Client: My target is a DUF4406 domain-containing protein: MIKLDPTKMYYLSHPCTSMGTMAENKNHEQECADDILGSQEGVSYRSRPWKNKIKLVRPLTLIPECMPGYEAMKRCMLILASCDAIVMCGDWKQSEGCKMELQAAKANGLEVLYYEQVVKD

The starting binder is an antibody Fv: VH: EVQLVQSGAEVKKPGASVKVSCKASGYTIADYATHWVRQAPGQGLEWIGYIVAGFGYTTYRRKFQGRVTMTADTSTSTVYMELSSLRSEDTAVYYCARGHEGKFISGFDYWGQGTLVTVSS VL: DVQVTQSPSSLSASVGDRVTITCRSSQSLTDYDGENQLSWYLHKPGKAPQLLIYEASNRASGVPDRFSGSGSGTDFTLTISSLQPEDFATYYCQQSYRGPLTFGQGTKVEIK

The predicted pose of the binder on its target:
């Protein structure tokens, strides 16, 4: 398991609409975030959230559902550019949005991480 | 059939700006990243940054941040790079180049012919 | 930033010689899918660079068979199996793994 750096901001990339409904994808994204925090922060990550040191930026919780897809993607890419790393989650290889985020992250020099590397088995 | 044709050579004084155009044919520029690379006399190749014309998304190498602006006009299939506050060190041949297979960052499969920009007092 | 360093900086060779140029990266260029994000270019004065090899080992369209790329991770090689008169040029490797995109310092191949 790779240990995340508490001084860095981590962009959580997860499919929004390509692998089910938006609600299903938001639930899966929440599970990914919980798995990461549970693995990195330990068992108290939920009961004492003010002690959590890992900074996850979660675009699925930040972008309005009514926004057009291309405008939402542009905003996600601007948010991504302010982060230090990207974490690829879910079935991202089947998501055009996630693949575009990965390419942009690489171009901006972000560290690239995958869900499997940052969570406990 | 893929071609990138750049604007002609420019002579500028220190402190001026230059805007180099790159007109594409044989493909849709909105689907590709367009990169800019320069070569100063006696030097190697130096990457400046890129634009994804479809989104207007840009990434600039840090040393050019604040002095470079890349724009695109998809209706004329033309990408522009403007470099301001010119110095003698900016004397170079400037190339536009297309990212391979539409990826944001990749090898560059087609290049413009180059535009010599000379900055002299 | 990812640094790439070429060796040698220059070499002299005759037509028909086998030429080997190496490129070493300061960090691995292998992505999650196993692809190595390194490209090779040929550059002649007064002309645009020409893509020879992408993803370490794939020849670009129209590039002769005498050009081959190999290597993975941090160590990469461009080989010209039988040097031709048109091959006297400067060669650059370029990493496309992580921005800022960086080129090697170049290897000038000169006629002996």
């Amino acid at each position: 398991m790779i240990k995340l750096d508490p001084t860095k901001m981590y962009y959580l990339s997860h499919p929004c609409t390509s692998m089910g409904t938006m609600a299903e994808n938001k639930n899966h994204e929440q599970e990914c975030a919980d798995d990461i925090l549970g693995s990195q922060e330990g068992v108290s990550y939920r009961s004492r959230p003010w002690k959590n040191k890992i900074k996850l930026v979660r675009p699925l919780t930040l972008i309005p559902e009514c926004m057009p897809g291309y405008e939402a993607m542009k905003r996600c890419m601007l948010i991504l550019a302010s982060c230090d790393a990207i974490v690829m989650c879910g079935d991202w290889k089947q998501s055009e949005g996630c693949k575009m985020e990965l390419q942009a992250a690489k171009a901006n020099g972000l560290e690239v991480l995958y869900y499997e590397q940052v969570v406990k088995d | 059939e893929v071609q990138l044709v750049q604007s002609g050579a420019e002579v500028k004084k220190p402190g001026a700006s230059v805007k180099v155009s790159c007109k594409a044919s044989g493909y849709t520029i909105a689907d590709y990243a367009t990169h800019w690379v320069r070569q100063a006399p006696g030097q190697g190749l130096e990457w400046i940054g890129y634009i994804v014309a479809g989104f207007g998304y840009t990434t600039y190498r840090r040393k050019f941040q604040g002095r470079v602006t890349m724009t695109a006009d998809t209706s004329t299939s033309t990408v522009y790079m403007e470099l301001s506050s010119l110095r003698s060190e900016d004397t170079a041949v400037y190339y536009c180049a297309r990212g391979h297979e539409g990826k944001f960052i990749s090898g560059f499969d087609y290049w413009g012919q180059g535009t010599l920009v000379t900055v002299s007092s | 930033d990812v640094q790439v360093t070429q060796s040698p900086s220059s070499l002299s060779a005759s037509v028909g010689d086998r030429v080997t140029i190496t490129c070493r990266s300061s960090q691995s260029l292998t992505d999650y899918d196993g692809e190595n994000q390194l490209s090779w270019y040929l550059h002649k004065p007064g002309k645009a660079p020409q893509l020879l090899i992408y993803e370490a080992s794939n020849r670009a369209s129209g590039v002769p068979d005498r050009f081959s790329g190999s290597g993975s991770g941090t160590d990469f090689t461009l080989t010209i199996s039988s040097l031709q008169p048109e091959d006297f040029a400067t060669y650059y490797c370029q990493q496309s793994y992580r921005g800022p995109l960086t080129f090697g310092q170049g290897t000038k191949v000169e006629i002996k």

Where do they meet?

Consultant: The heavy chain lies against helical target residues, including M73, M77, M100 and A107. The light chain reaches K106, the loop at G109 and L110, and a patch around K93 and Y114. Binder residues carry H: or L: and are numbered sequentially along each chain; target residues have no prefix. Every structure and effect on binding here is computed, not measured.

Client: The first step is L:R98→S. The arginine rests against G109 and E111 and hydrogen-bonds to the backbone of G109 and L110. How does this alter recognition of the target?

Consultant: Predicted recognition worsens sharply, and the starting design remains the incumbent, our best so far. No reliable pose emerges. Serine is probably too short to reach that loop's backbone.

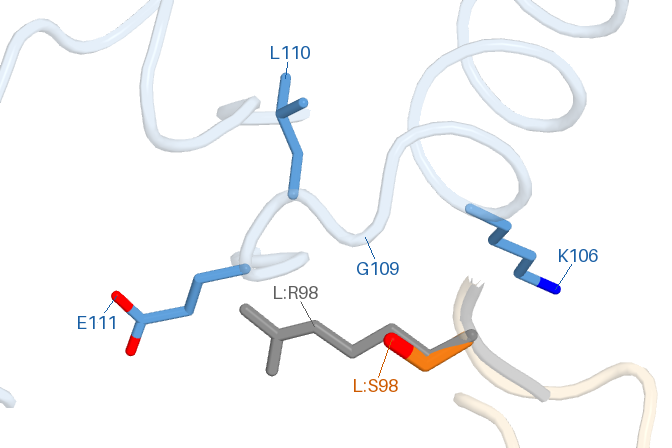
L:R98→S near G109, L110 and E111, with the old side chain gray, the new one orange and target residues blue. Throughout, dashed lines are the polar contacts of just the one model drawn; the text follows the consensus of the predictions, so the two can differ.

Client: H:Y57 touches M77 and A104 and hydrogen-bonds to N108. Is H:Y57→H expected to keep, gain or lose binding?

Consultant: It is likely to gain binding, and becomes the incumbent. Histidine retains only the M77 contact, so the contacts don't explain the gain. A smaller ring may simply fit more comfortably.

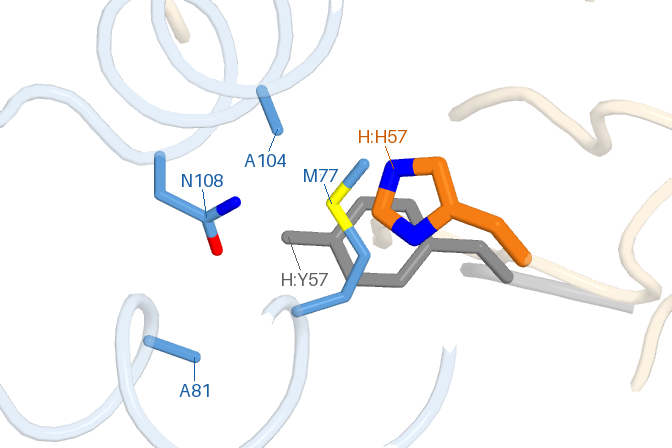
H:Y57→H beside target residues M77, A104 and N108.

Client: In that design, H:F55 nestles against Y70, M73 and M100. Can H:F55→S out-bind the incumbent?

Consultant: No, it is predicted to fall far short, with no dependable placement on the target. Methionines and a tyrosine offer a greasy surface that suits phenylalanine, and a small polar serine presumably leaves it uncovered.

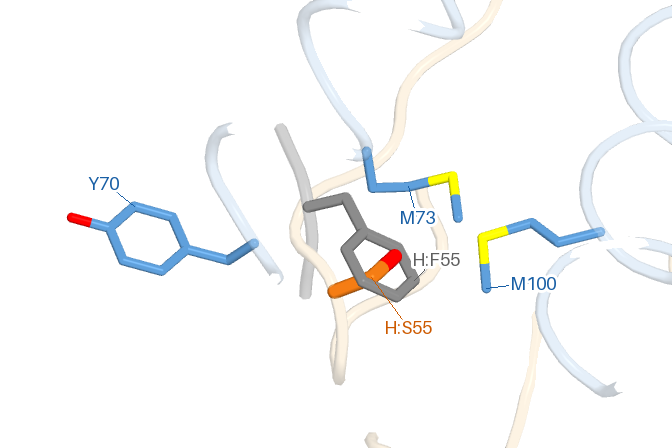
H:F55→S beside target residues Y70, M73 and M100.

Client: H:F104 contacts M77, M100, Q103 and A104. Does H:F104→W disrupt association with the target?

Consultant: No, modelled association improves, and the change is carried forward. Tryptophan lies against M77, M100 and Q103, though not A104. Its broader ring may cover the flexible methionines more fully.

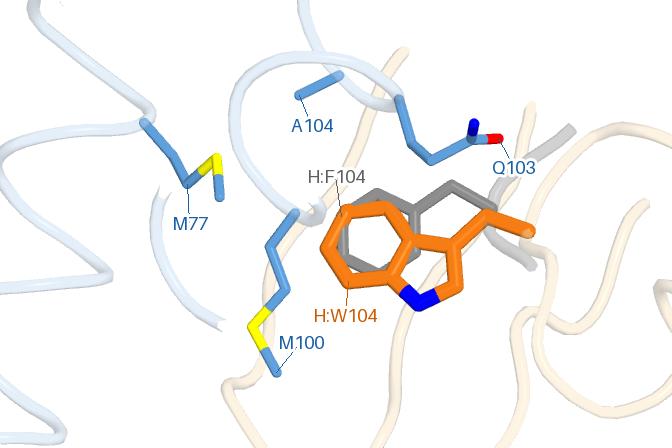
H:F104→W among target residues M77, M100, Q103 and A104.

Client: L:D31 forms a salt bridge with K106, and L:Y32 leans on Y114. Does L:D31→G + L:Y32→H bring stronger binding?

Consultant: No, predicted binding roughly matches the incumbent's, so neither change is adopted. Glycine gives up the salt bridge, while histidine keeps the Y114 contact and adds a hydrogen bond to E116. Loss and gain may cancel, but this step cannot separate them.

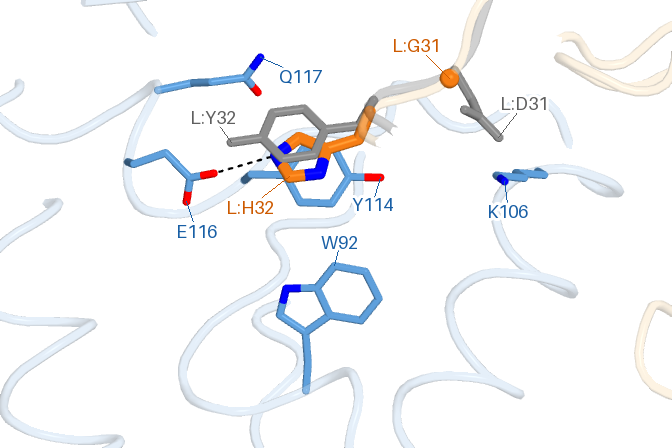
L:D31→G + L:Y32→H near target residues K106, Y114 and E116.

Client: H:I105 touches K106, and L:G99 makes a backbone-to-backbone hydrogen bond with that same lysine. What does H:I105→L + L:G99→S do to recognition?

Consultant: Recognition is predicted to be much worse, and the pose becomes uncertain. Leucine branches differently from isoleucine, and serine adds a side chain where the backbones meet. Either could spoil the fit around K106.

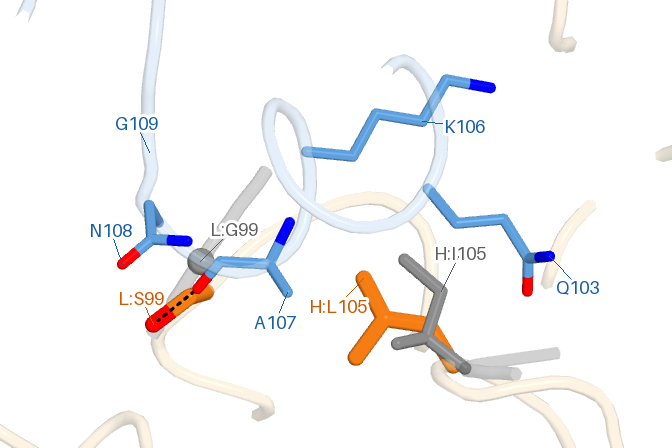
H:I105→L + L:G99→S near target residues Q103, K106 and A107.

Client: Take L:G99→R alone, replacing the glycine bonded to the K106 backbone. Should we expect binding to hold, rise or fall?

Consultant: Expect a large fall. No trustworthy pose is found, even with H:I105 intact. The close approach of the two backbones probably leaves no room for arginine.

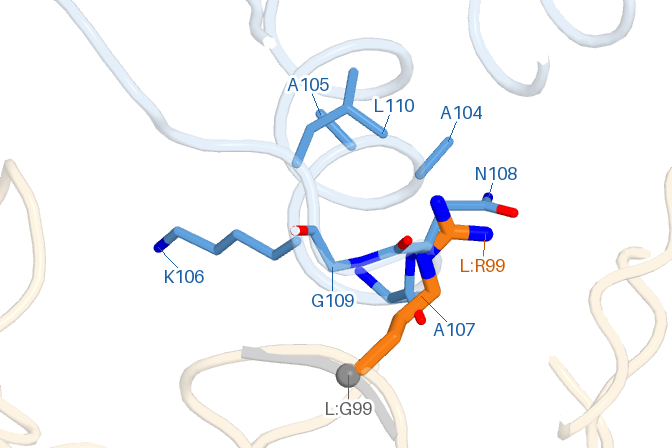
L:G99→R laid onto the earlier design's pose, near target residues K106, A107, N108 and G109.

Client: L:G99→T puts a smaller residue than arginine at that backbone contact with K106. Can it out-bind the incumbent?

Consultant: No, its computed binding falls far short, and its position is unresolved. Threonine branches right beside the backbone and may still crowd the target. The binder's loop might also need backbone angles that only glycine adopts easily.

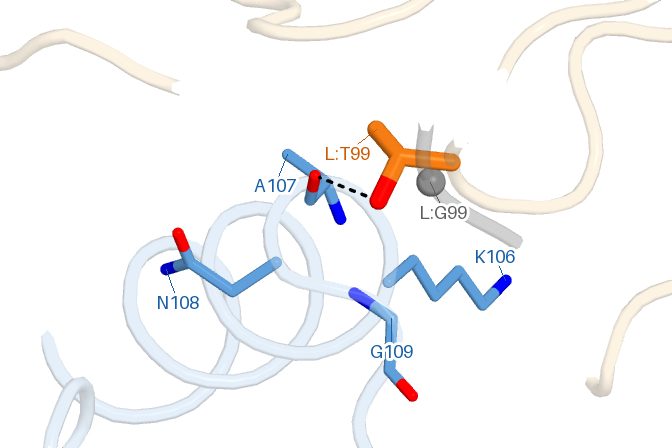
L:G99→T beside target residues K106, A107, N108 and G109.

Client: H:Y50 sits against A107. Does H:Y50→R disrupt association?

Consultant: Yes, severely, according to the prediction. Arginine still touches A107, and L:R98 gains a hydrogen bond to the L110 backbone. However, H:F55 loses contact with M73, H:T59 with A107, and H:W104 with M100. A flexible, charged side chain seems to suit this nonpolar spot poorly and to unsettle the surrounding packing.

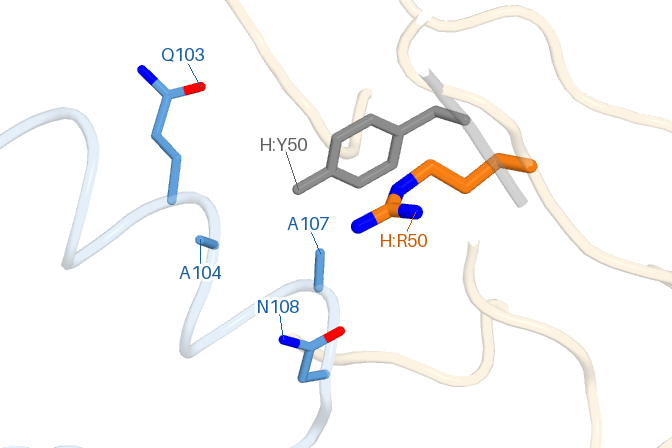
H:Y50→R near target residues Q103, A104, A107 and N108.

Client: H:I105→Q + L:G99→D replaces both the isoleucine touching K106 and the glycine bonded to its backbone. Does stronger binding result?

Consultant: No, predicted binding weakens greatly, with no credible pose. Aspartate might seem a natural partner for lysine, but the original bond uses the lysine's backbone rather than its charged tip. Losing glycine could account for the result, leaving the glutamine's effect unknown.

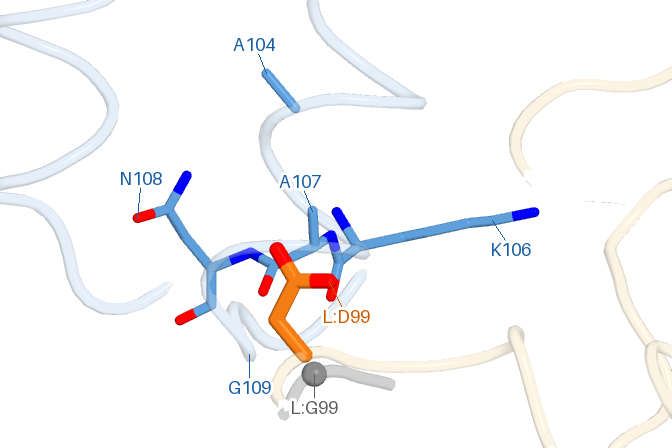
L:G99→D laid onto the earlier design's pose, near target residues K106, A107 and N108.

Client: H:W104 covers M77, M100 and Q103. How does H:W104→R alter recognition?

Consultant: Modelled recognition deteriorates badly, and the binder has no settled placement. Arginine is large too, so size alone seems insufficient. This methionine-rich surface apparently favors an aromatic ring over a charge that prefers water.

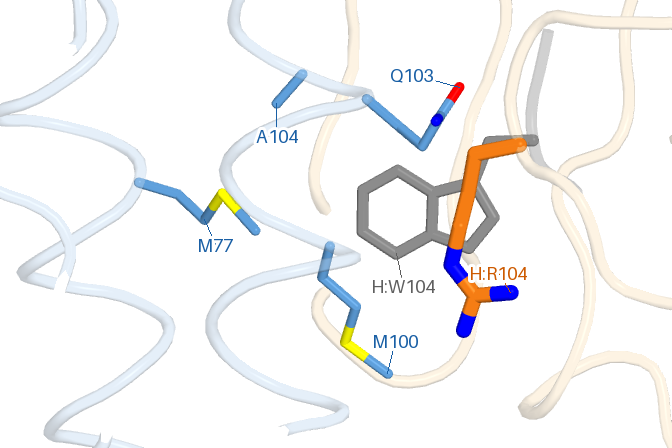
H:W104→R among target residues M77, M100, Q103 and A104.

Client: L:D31→Q removes the charge from the salt bridge with K106. Is it likely to keep, gain or lose binding?

Consultant: It is predicted to keep about the same binding, so the incumbent stays. Glutamine lies against K106 and hydrogen-bonds to it, while L:D33 loses its salt bridge with K93. A neutral polar partner appears adequate for K106.

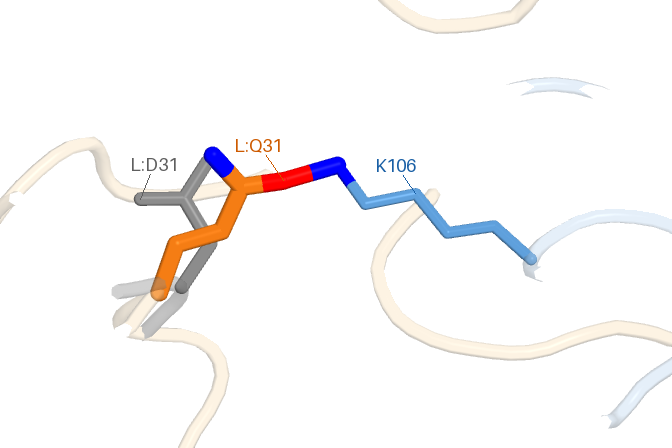
L:D31→Q beside target residue K106.

Client: H:H57 rests on M77. Can H:H57→G out-bind the incumbent?

Consultant: No, it falls well short in the prediction. Glycine makes no lasting contact with the target. Removing the ring probably exposes part of M77 and may loosen the binder's loop.

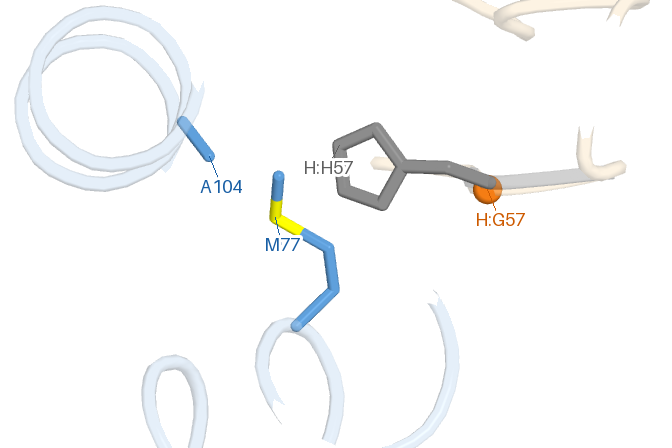
H:H57→G near target residues M77 and A104.

Client: L:D33 forms a salt bridge with K93, and L:G99 bonds to the K106 backbone. Does L:D33→G + L:G99→Y disrupt association?

Consultant: Yes, computed association is heavily disrupted, and no pose can be trusted. A bulky tyrosine in place of L:G99 is a plausible cause, given the other replacements there. The share due to L:D33→G cannot be separated out.

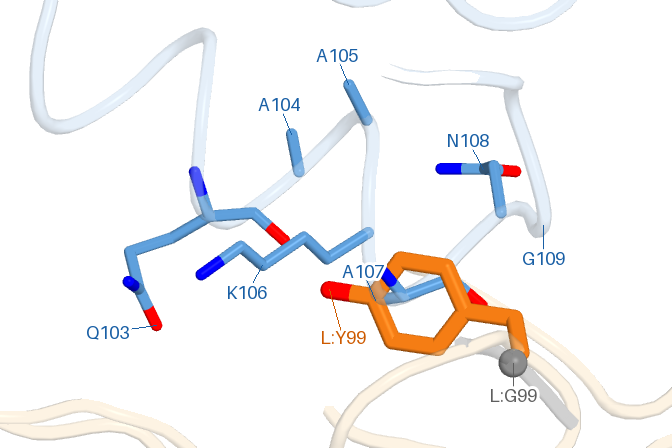
L:G99→Y laid onto the earlier design's pose, near target residues K106, A107, N108 and G109.

Client: H:H57→T exchanges the ring touching M77 for a short, branched side chain. Does that bring stronger binding?

Consultant: No, binding is expected to weaken greatly. Threonine still touches M77, so the contacts alone don't explain it. Histidine's flat, compact shape may matter more than merely reaching the methionine.

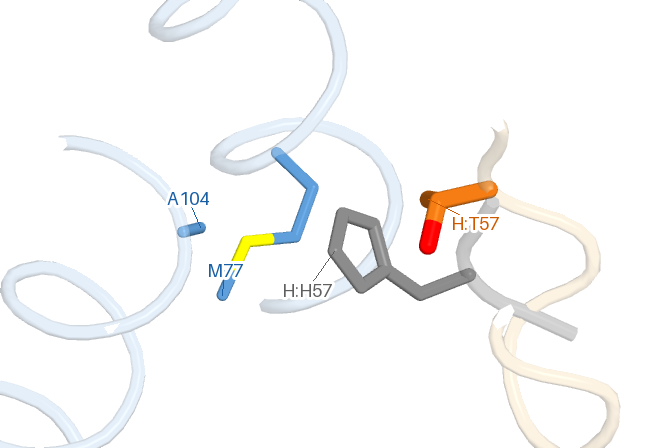
H:H57→T near target residues M77 and A104.

Client: H:E101 has no persistent target contact, while L:D31 has its salt bridge with K106. How does H:E101→P + L:D31→E affect recognition?

Consultant: Predicted recognition improves, and both changes enter the incumbent. L:E31 keeps the salt bridge and also lies against K106, while proline makes no stable target contact. H:W104 gains a backbone hydrogen bond with Q103, L:Y32 reaches Q117, and L:R98 touches K106. In exchange, H:W104 leaves M77, L:D33 loses its bridge to K93, and L:R98 loses its bond to G109. Glutamate's extra reach may suit the lysine, and proline may stiffen the loop carrying H:W104, but neither can be credited alone.

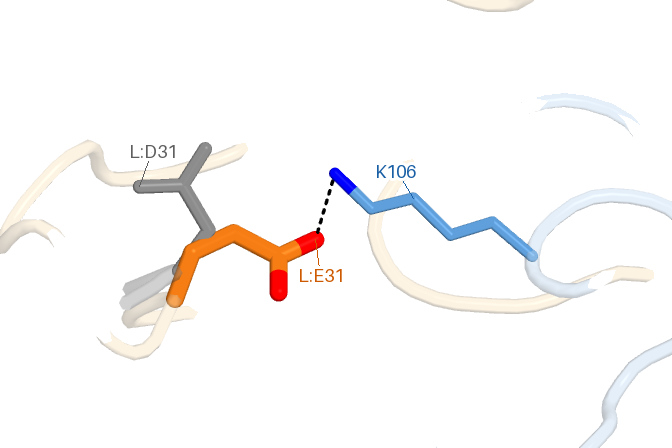
L:D31→E beside target residue K106.

Client: L:R98 now contacts K106 and V112 and hydrogen-bonds to the L110 backbone. Is L:R98→Y expected to keep, gain or lose binding?

Consultant: It is likely to lose binding, so arginine stays. Tyrosine touches K106, G109 and L110 and hydrogen-bonds to the backbone of the latter two. Elsewhere, H:W104 regains M77, H:I105 gains a backbone hydrogen bond with Q103, and L:Y32 trades Y114 for W92. H:F55 loses contact with M77, and L:E31 no longer lies against K106. These mixed shifts give no clear cause, though tyrosine's reach to the loop may explain why it costs less than serine did.

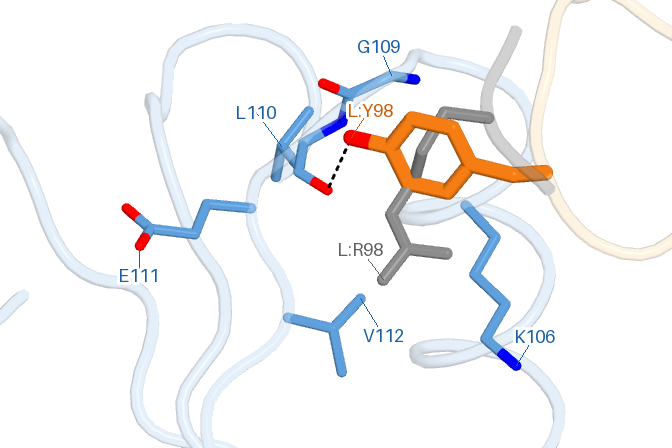
L:R98→Y near target residues K106, G109, L110 and V112.

Client: Which design is best overall?

Consultant: The one carrying H:Y57→H + H:E101→P + H:F104→W + L:D31→E. Its predicted binding is far better than the starting design's, and its interface is modelled with confidence. Its sequence is: VH: EVQLVQSGAEVKKPGASVKVSCKASGYTIADYATHWVRQAPGQGLEWIGYIVAGFGHTTYRRKFQGRVTMTADTSTSTVYMELSSLRSEDTAVYYCARGHPGKWISGFDYWGQGTLVTVSS VL: DVQVTQSPSSLSASVGDRVTITCRSSQSLTEYDGENQLSWYLHKPGKAPQLLIYEASNRASGVPDRFSGSGSGTDFTLTISSLQPEDFATYYCQQSYRGPLTFGQGTKVEIK

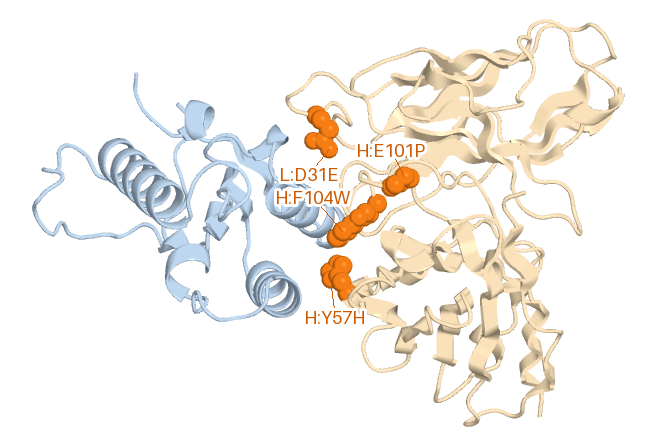
The whole final complex, with the target pale blue, the binder pale orange and side chains that differ from the start as orange spheres.

Client: What does this target want from a binder?

Consultant: The predictions favor rings against its helical face: phenylalanine at H:55 over M73, K74, M77 and M100, histidine at H:57 on M77, tryptophan at H:104 against M100, Q103 and A104, and tyrosine at H:50 on A107.

Around K106, they favor glycine at L:99 for the backbone bond, and a long hydrogen-bond donor at L:98 to reach the L110 backbone, with arginine the best of those tried. Glutamate at L:31 is favored together with proline at H:101, although L:31 and L:32 appear fairly tolerant and the K93 salt bridge seems dispensable. H:I105 on K106 and A107, and H:T59 bonded to N108, complete the interface, but no step isolates their preferences.

The predictions argue against small residues at H:55, H:57 or L:98, arginine at H:50 or H:104, and adding a side chain at L:99.